Designing a minibinder against a bacterial 2',5' RNA ligase family protein

Our target is a bacterial protein of the 2',5' RNA ligase family. The site we will be looking at is a group of strands and their neighbouring loops, offering a mix of greasy, aromatic and charged side chains.

The target sequence: MFEGVCRSFIVFFPTEKVQLEKETEKILSQYCPLCKELACDLHFTICYFSADYETCKKIADEIDSMAQMPSPVEMALDAVKFSYIEAIDKSLFWWDIPKNPEIVSLRSVFLEILKKHDAEIDHEDTWDPHMNICSIPGKTNECALISEFLKEPVKVSFQFLQLSRMLPDNEEDDTFEIVRSWKLSKNN

The starting binder, a helical protein of 67 residues: MSRYLRSQLDFMEENGASPEQLAEARALVALLEALDREGVAPDSPEYIEVEKELRRAANRFKRELEA

In silico complex, binder last:
């Protein structure tokens, strides 16, 4: 394990990973044929922070100790969004995550745990929840129009929660260290 | 911008990265600082993608340093 301060995450993974990947790829093939594959496993990060390993462990232990673990997070995804970043010449595509009261409340709970342990939280009031789909080199305008046109939202559930850290000495691929994992279940 | 991300540039400066490598990393740091001033969330897709580019630049330098 790396003991020092790392970029760290509280992150959700989908209950039905393969199904969500298939739905996502179907939409991409219709609107962004240049995007040949997903950039990474689909996930939704609820908190970004920086902390050392011992602090991450204390945060994870406090999450373990919560009087009531959250139920799986459920939502409807109705928008794929697009941005072109000129400075690095890349086009980005992502699922917009609606700020449902449930996830806003859950984020507040996690933020309080992070603050209790003095984790570094950047811009806690400017949260932009999303689920990254892909990035491609260069400019494209093909997906700019789809963000408003999903007539049938994709229903998704996230039952897997993880506290993880990005290792600082990795190559070009991100290498993550998992501090703790939880499989959420419905209360009652 | 997090101390973690700043430390990537600091490491390159302290360990003798080339002028070209430093120019790339400094431009990415300047972009992150501009996103901060505009109130762009550090967890936004655009911010994260620039962050990835900075990490990749630092990792390329680290590989060269180890060679």
């Amino acid at each position: 394990m790396f003991e020092g301060v790392c970029r760290s995450f509280i992150v959700f993974f989908p209950t039905e990973k393969v199904q969500l990947e298939k739905e996502t790829e179907k939409i991409l093939s219709q609107y962004c044929p240049l995007c040949k594959e997903l950039a990474c496993d689909l996930h939704f990060t609820i908190c970004y922070f920086s902390a050392d390993y011992e602090t991450c462990k204390k945060i994870a232990d406090e999450i373990d100790s919560m009087a009531q673990m959250p139920s799986p997070v459920e939502m409807a995804l109705d928008a794929v969004k697009f941005s072109y970043i000129e400075a690095i010449d890349k086009s980005l595509f992502w699922w917009d995550i609606p700020k449902n009261p449930e996830i806003v409340s859950l984020r507040s709970v996690f933020l309080e745990i992070l603050k209790k342990h003095d984790a570094e939280i950047d811009h806690e009031d400017t949260w932009d929840p999303h689920m990254n789909i892909c990035s491609i080199p260069g400019k494209t305008n093909e997906c700019a129009l789809i963000s408003e046109f999903l007539k049938e939202p994709v229903k998704v559930s996230f039952q897997f929660l993880q506290l993880s850290r990005m290792l600082p000495d990795n190559e070009e691929d991100d290498t993550f260290e998992i501090v703790r994992s939880w499989k959420l279940s419905k209360n009652n | 911008m997090s101390r973690y991300l700043r430390s990537q540039l600091d490491f390159m400066e302290e360990n003798g990265a080339s002028p070209e490598q430093l120019a790339e990393a400094r431009a990415l740091v300047a972009l992150l600082e501009a996103l901060d001033r505009e109130g762009v969330a550090p967890d936004s897709p655009e911010y994260i993608e620039v962050e990835k580019e900075l990490r990749r630049a630092a990792n390329r330098f680290k590989r060269e340093l180890e060679a």

Every structure and outcome here is a computer prediction, untested by experiment. Each variant is built on the best design so far, which we call the parent, and is compared with it. At the outset, the binder has no dependable modelled position on the target.

Variant 1. We modify the binder through Arg55→Lys, in helix 3, and its predicted affinity falls. The change keeps the positive charge but trades a flat guanidinium group for an amine. Neither version settles on the target, so contacts cannot explain the drop.

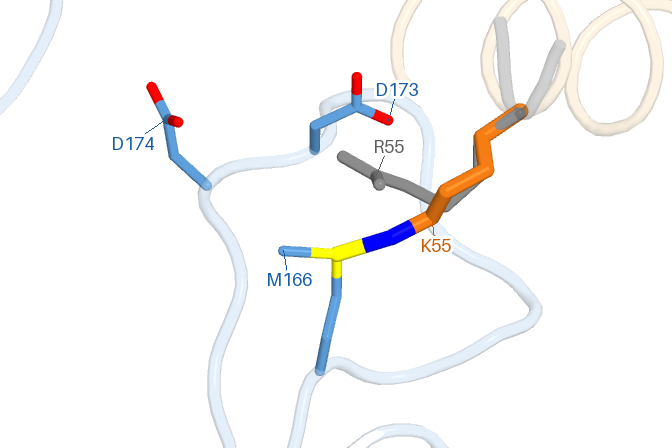
Arg55→Lys near target Met166, Asp173 and Asp174, with the old side chain in gray, the new one in orange and target residues in blue. Dashes in these pictures mark polar contacts in a single prediction; the discussion ignores those that don't recur across predictions.

Variant 2. With Pro45→Tyr, Ile48→Ala, Glu51→Gln and Asn59→Leu, predicted binding is diminished. These changes reshape helix 3 and remove a negative charge, but the binder's placement remains uncertain, and we cannot single out a cause.

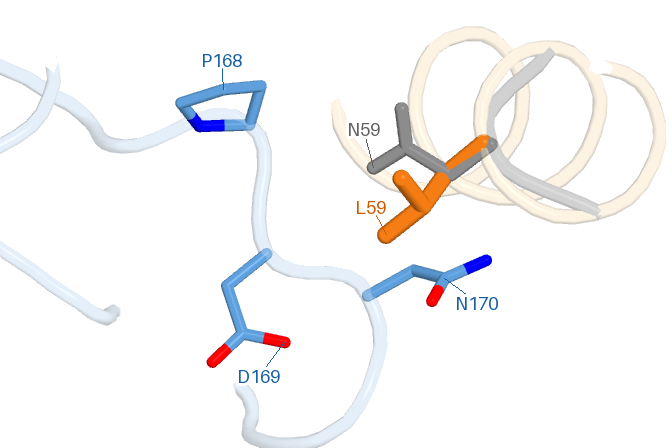
Asn59→Leu near target Pro168, Asp169 and Asn170, with the old binder overlaid on the new pose.

Variant 3. Engineered into the parent, Tyr4→Asn, Pro42→Met and Asp43→Ile loosen predicted binding. Helix 1 loses an aromatic ring, and the loop before helix 3 becomes greasier. Again there are no trustworthy contacts to interpret.

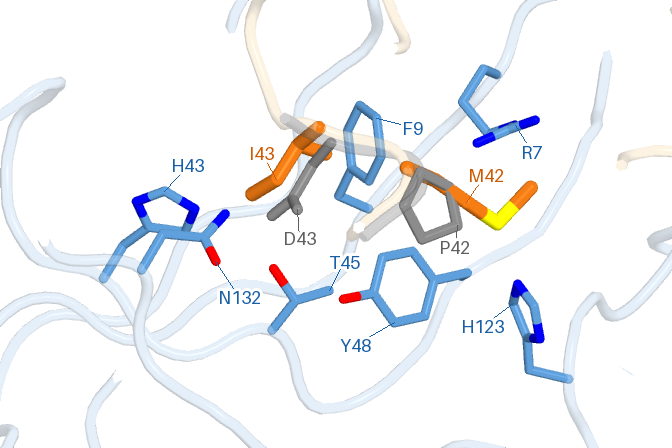
Asp43→Ile and Pro42→Met near target Tyr48, His123 and Asn132, with the old binder overlaid on the new pose.

Variant 4. Here is the binder carrying Leu28→Met, Asp43→Phe and Arg56→Asn, which is predicted to underperform the parent. The changes touch helix 2, the loop and helix 3, removing one charge of each sign, and the docking stays unresolved.

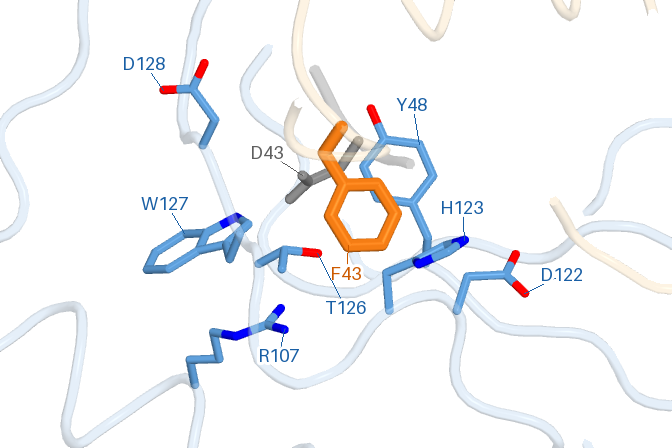
Asp43→Phe near target Tyr48, His123, Trp127 and Asp128.

Variant 5. We introduce Tyr4→Leu, Val40→Ile, Ala41→Asp and Asp43→Tyr, and computed affinity falls. In the loop, the negative charge moves back two places and a ring takes its old seat. With no reliable placement, the reason remains open.

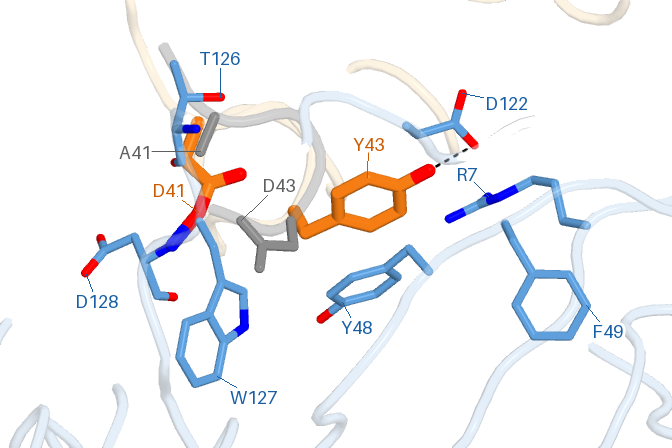
Asp43→Tyr and Ala41→Asp near target Tyr48, Thr126, Trp127 and Asp128.

Variant 6. With Glu46→Val alone, predicted binding is greatly enhanced, and this becomes the parent. The binder now docks convincingly, with Val46, early in helix 3, resting against target Ile85 on a strand. The likely reason is that burying a glutamate against a hydrocarbon side chain means stripping water from a charge, while valine simply meets grease with grease.

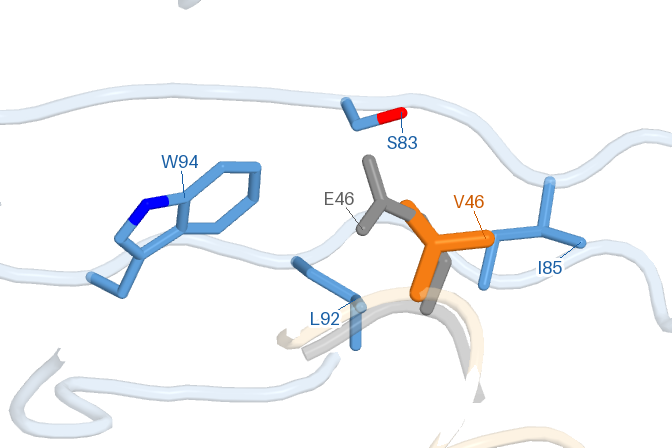
Glu46→Val near target Ser83, Ile85, Leu92 and Trp94.

Variant 7. Built into this parent, Tyr4→His, Pro45→Asn, Glu49→Ile and Lys52→Gln loosen predicted binding sharply. The docking becomes uncertain again, so consider what the parent has. Its Tyr4 lies against target Val5, Arg7 and Ser50, and its Pro45 against target Trp94 and His130. Its Glu49 runs along target Ile85, Ile88 and Leu92, forming a salt bridge to Lys90 and a hydrogen bond to Ser135. Its Lys52 only grazes target Asn132. Disturbing several anchors at once is probably too much, though we cannot divide the blame.

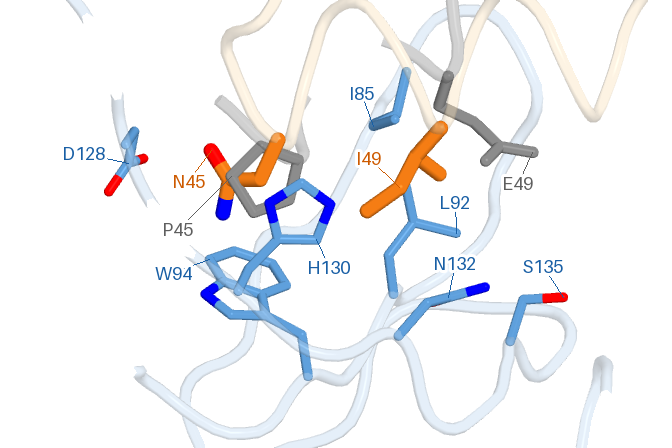
Glu49→Ile and Pro45→Asn near target Ile85, Leu92, Trp94 and His130.

Variant 8. Next is the binder carrying Glu53→Ala, which trails the parent in predicted binding. Glu53, in helix 3, leans on target Ile88 and pairs with target Lys90. Alanine hardly reaches the first and cannot pair with the second. Binder Arg3 and Tyr4 also lose contacts, so the cost may combine a missing salt bridge with a shift of helix 1.

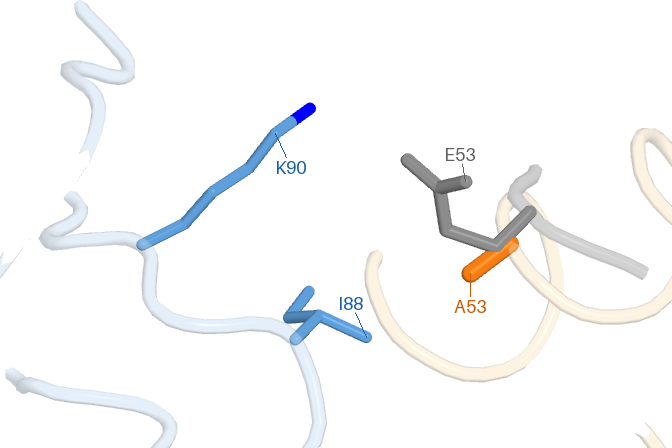
Glu53→Ala near target Ile88 and Lys90.

Variant 9. Through Gln8→Lys, Ile48→Leu and Arg56→Gln, predicted affinity rises, and all three carry forward. Position 8 makes no lasting contact in either form, and Leu48 meets target Tyr48 as the isoleucine does. Arg56 has a salt bridge to target Asp174 but also sits near the positive target Lys90. Glutamine gives up both and just brushes target Glu172. Relief of that repulsion may help, as may a new contact between binder Asn59 and target Asn170, but no change is tested alone.

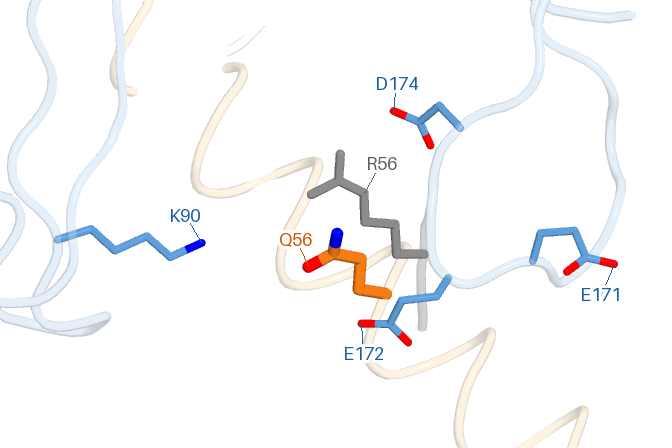
Arg56→Gln near target Lys90, Glu171, Glu172 and Asp174.

Variant 10. With Tyr4→Phe, Leu31→Ala, Glu53→Ala and Asn59→Gly, predicted binding is enhanced, giving us a new parent. In the previous parent, Tyr4 touches only target Arg7, whereas Phe4 nestles against Val5, Cys6, Arg7 and Ser50, perhaps fitting better without the hydroxyl. Position 31 skims target Ala87 either way. Gly59 gives up a hydrogen bond to the backbone of target Glu171, and binder Glu49 and Arg63 also lose polar contacts. Meanwhile, binder Arg3 gains a salt bridge to target Glu120, and binder Arg60 reaches target Glu172.

Notice that Glu53→Ala, unfavorable alone, comes along and again forfeits its salt bridge to target Lys90. The other changes may outweigh that cost, or the bridge may matter less in this background.

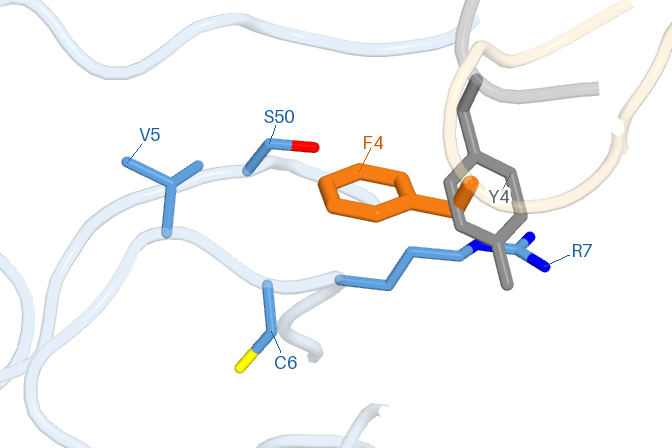
Tyr4→Phe near target Val5, Cys6, Arg7 and Ser50.

Variant 11. Placed in the parent, Leu28→Phe, Pro45→Ser and Lys62→Met weaken predicted binding. Phe28 makes fuller contact with target Ile88, and Ser45 keeps proline's neighbours while adding a hydrogen bond to target Asn132. But Lys62 ties helix 3 to an acidic target loop, through the backbone of Asp169, contact with Asn170 and a salt bridge to Glu171. Methionine keeps none of this, and the bridge from binder Arg3 goes too. These losses plausibly outweigh the gains.

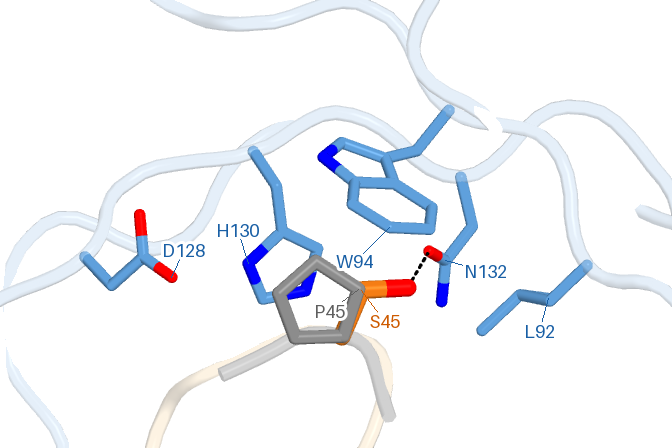
Pro45→Ser near target Trp94, His130 and Asn132.

Variant 12. Now take the binder carrying Ala31→Trp, Asp43→Met, Arg55→Lys and Arg60→Trp, which is predicted to fall far short of the parent. Trp31 adds contact with target Ile85, Glu86 and Ala87. However, Asp43 fits among target Tyr48, His123, Trp127 and Asp128, hydrogen bonding to the backbone of Asp128, and methionine loses that bond and the Trp127 contact. Lys55 loses target Met166 and the salt bridge to Asp174, yet stays near the positive target Arg7. Trp60 abandons a salt bridge to target Glu172. Extra bulk seems a poor trade for these polar links.

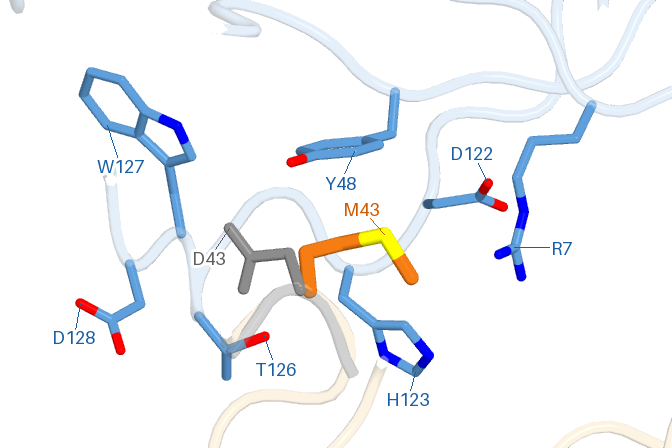
Asp43→Met near target Tyr48, Asp122, His123, Trp127 and Asp128.

Variant 13. We make Asp43→Tyr, Pro45→Tyr, Gln56→Lys and Lys62→Arg, and computed affinity falls steeply. Both tyrosines find partners: Tyr43 hydrogen bonds to target Asp122, and Tyr45 reaches target Leu92, Phe93 and the backbone of Cys134. Lys56 meets target Glu172, while Arg62 retains only the bridge to target Glu171. But the hold on target Asp128 disappears, binder Leu48 leaves target Tyr48, and binder Glu49 leaves target Ile85. The large rings may be levering helix 3 out of its seat.

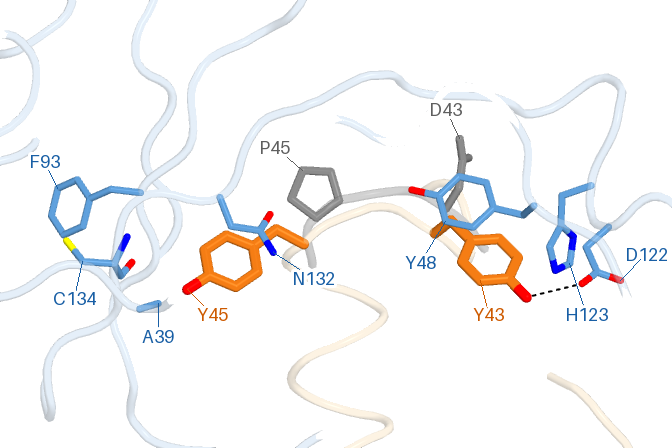
Asp43→Tyr and Pro45→Tyr near target Tyr48, Phe93, Asp122 and Cys134.

Variant 14. With Glu49→Trp alone, predicted binding is diminished. Tryptophan keeps target Leu92 and reaches Ala39 and Ser135, but leaves Ile85 and Ile88. The parent's glutamate has no salt bridge here, so shape may be what counts, with a slender chain following this greasy surface better than a rigid double ring.

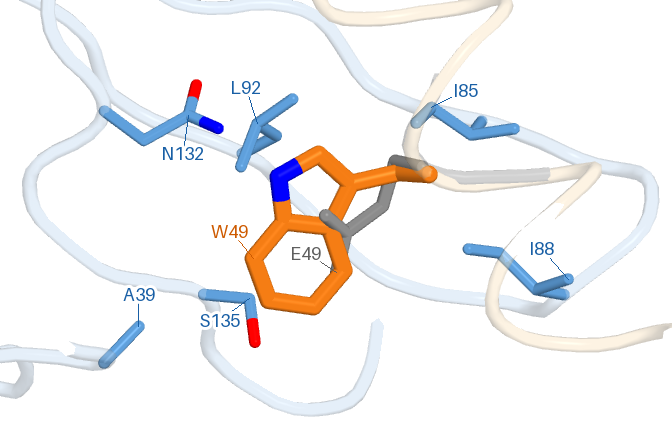
Glu49→Trp near target Ala39, Ile85, Ile88, Leu92 and Ser135.

Variant 15. Engineered into the parent, Phe4→Val, Asp43→Glu, Val46→Thr and Glu49→Gln loosen predicted binding greatly. Thr46 and Gln49 keep their predecessors' neighbours, although threonine brings a hydroxyl to a greasy spot. Val4 loses all of the ring's contacts. Glu43, one carbon longer, gains a salt bridge to target Arg107 but leaves His123, Trp127 and Asp128. Positions 4 and 43 are the likeliest causes, though neither is isolated.

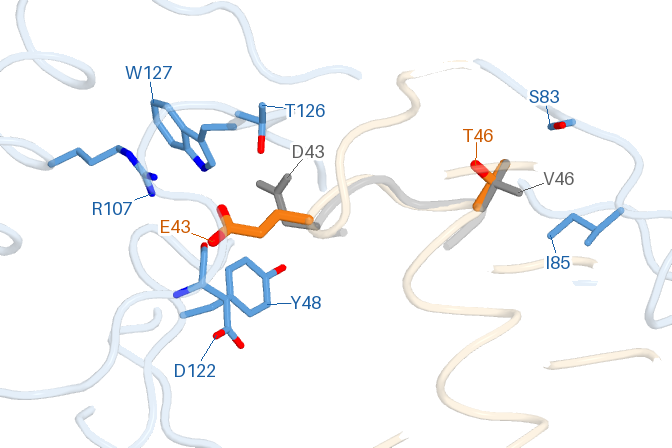
Asp43→Glu and Val46→Thr near target Tyr48, Ile85, Arg107 and Trp127.

The best design overall is variant 10, which is predicted to bind far better than the start and has a well-defined modelled interface. It carries Tyr4→Phe, Gln8→Lys, Leu31→Ala, Glu46→Val, Ile48→Leu, Glu53→Ala, Arg56→Gln and Asn59→Gly.

Its sequence: MSRFLRSKLDFMEENGASPEQLAEARALVAALEALDREGVAPDSPVYLEVEKALRQAAGRFKRELEA

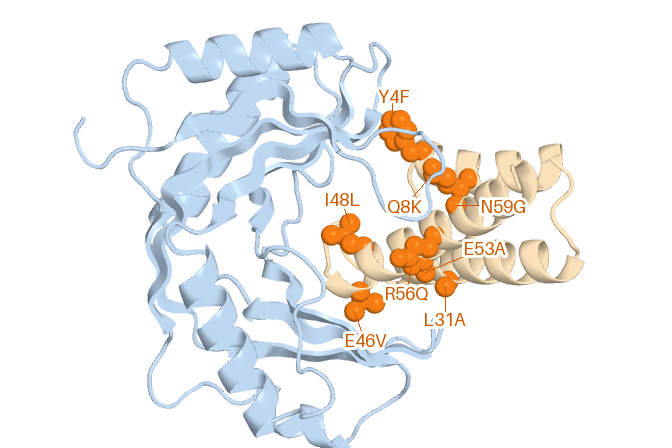
The final complex, with the target in pale blue, the binder in pale orange and side chains that differ from the start as orange spheres.

So what does this target want? Most clearly, the predictions favor a small hydrophobic residue at binder position 46, against target Ile85. Around it, they favor the compact Pro45 against target Trp94 and His130, an aliphatic residue at 48 against target Tyr48, and a slender side chain at 49 along target Ile85, Ile88 and Leu92. In the binder's loop, they favor the short Asp43, bonded to the backbone of target Asp128. In helix 1, they favor an aromatic ring at position 4, with Arg3 pairing with target Glu120.

Further along helix 3, the favored charges complement the target's. Binder Glu51 pairs with target Arg7, while binder Arg55, Arg60, Lys62 and Arg63 engage the acidic loop from Asp169 to Asp174.

The predictions argue against glutamate at 46, tryptophan at 49 and, less certainly, longer or bulkier residues at 43 and 45 or the loss of those basic side chains. Apart from positions 46 and 49, these preferences rest largely on modelled contacts and combined changes, so hold them more loosely.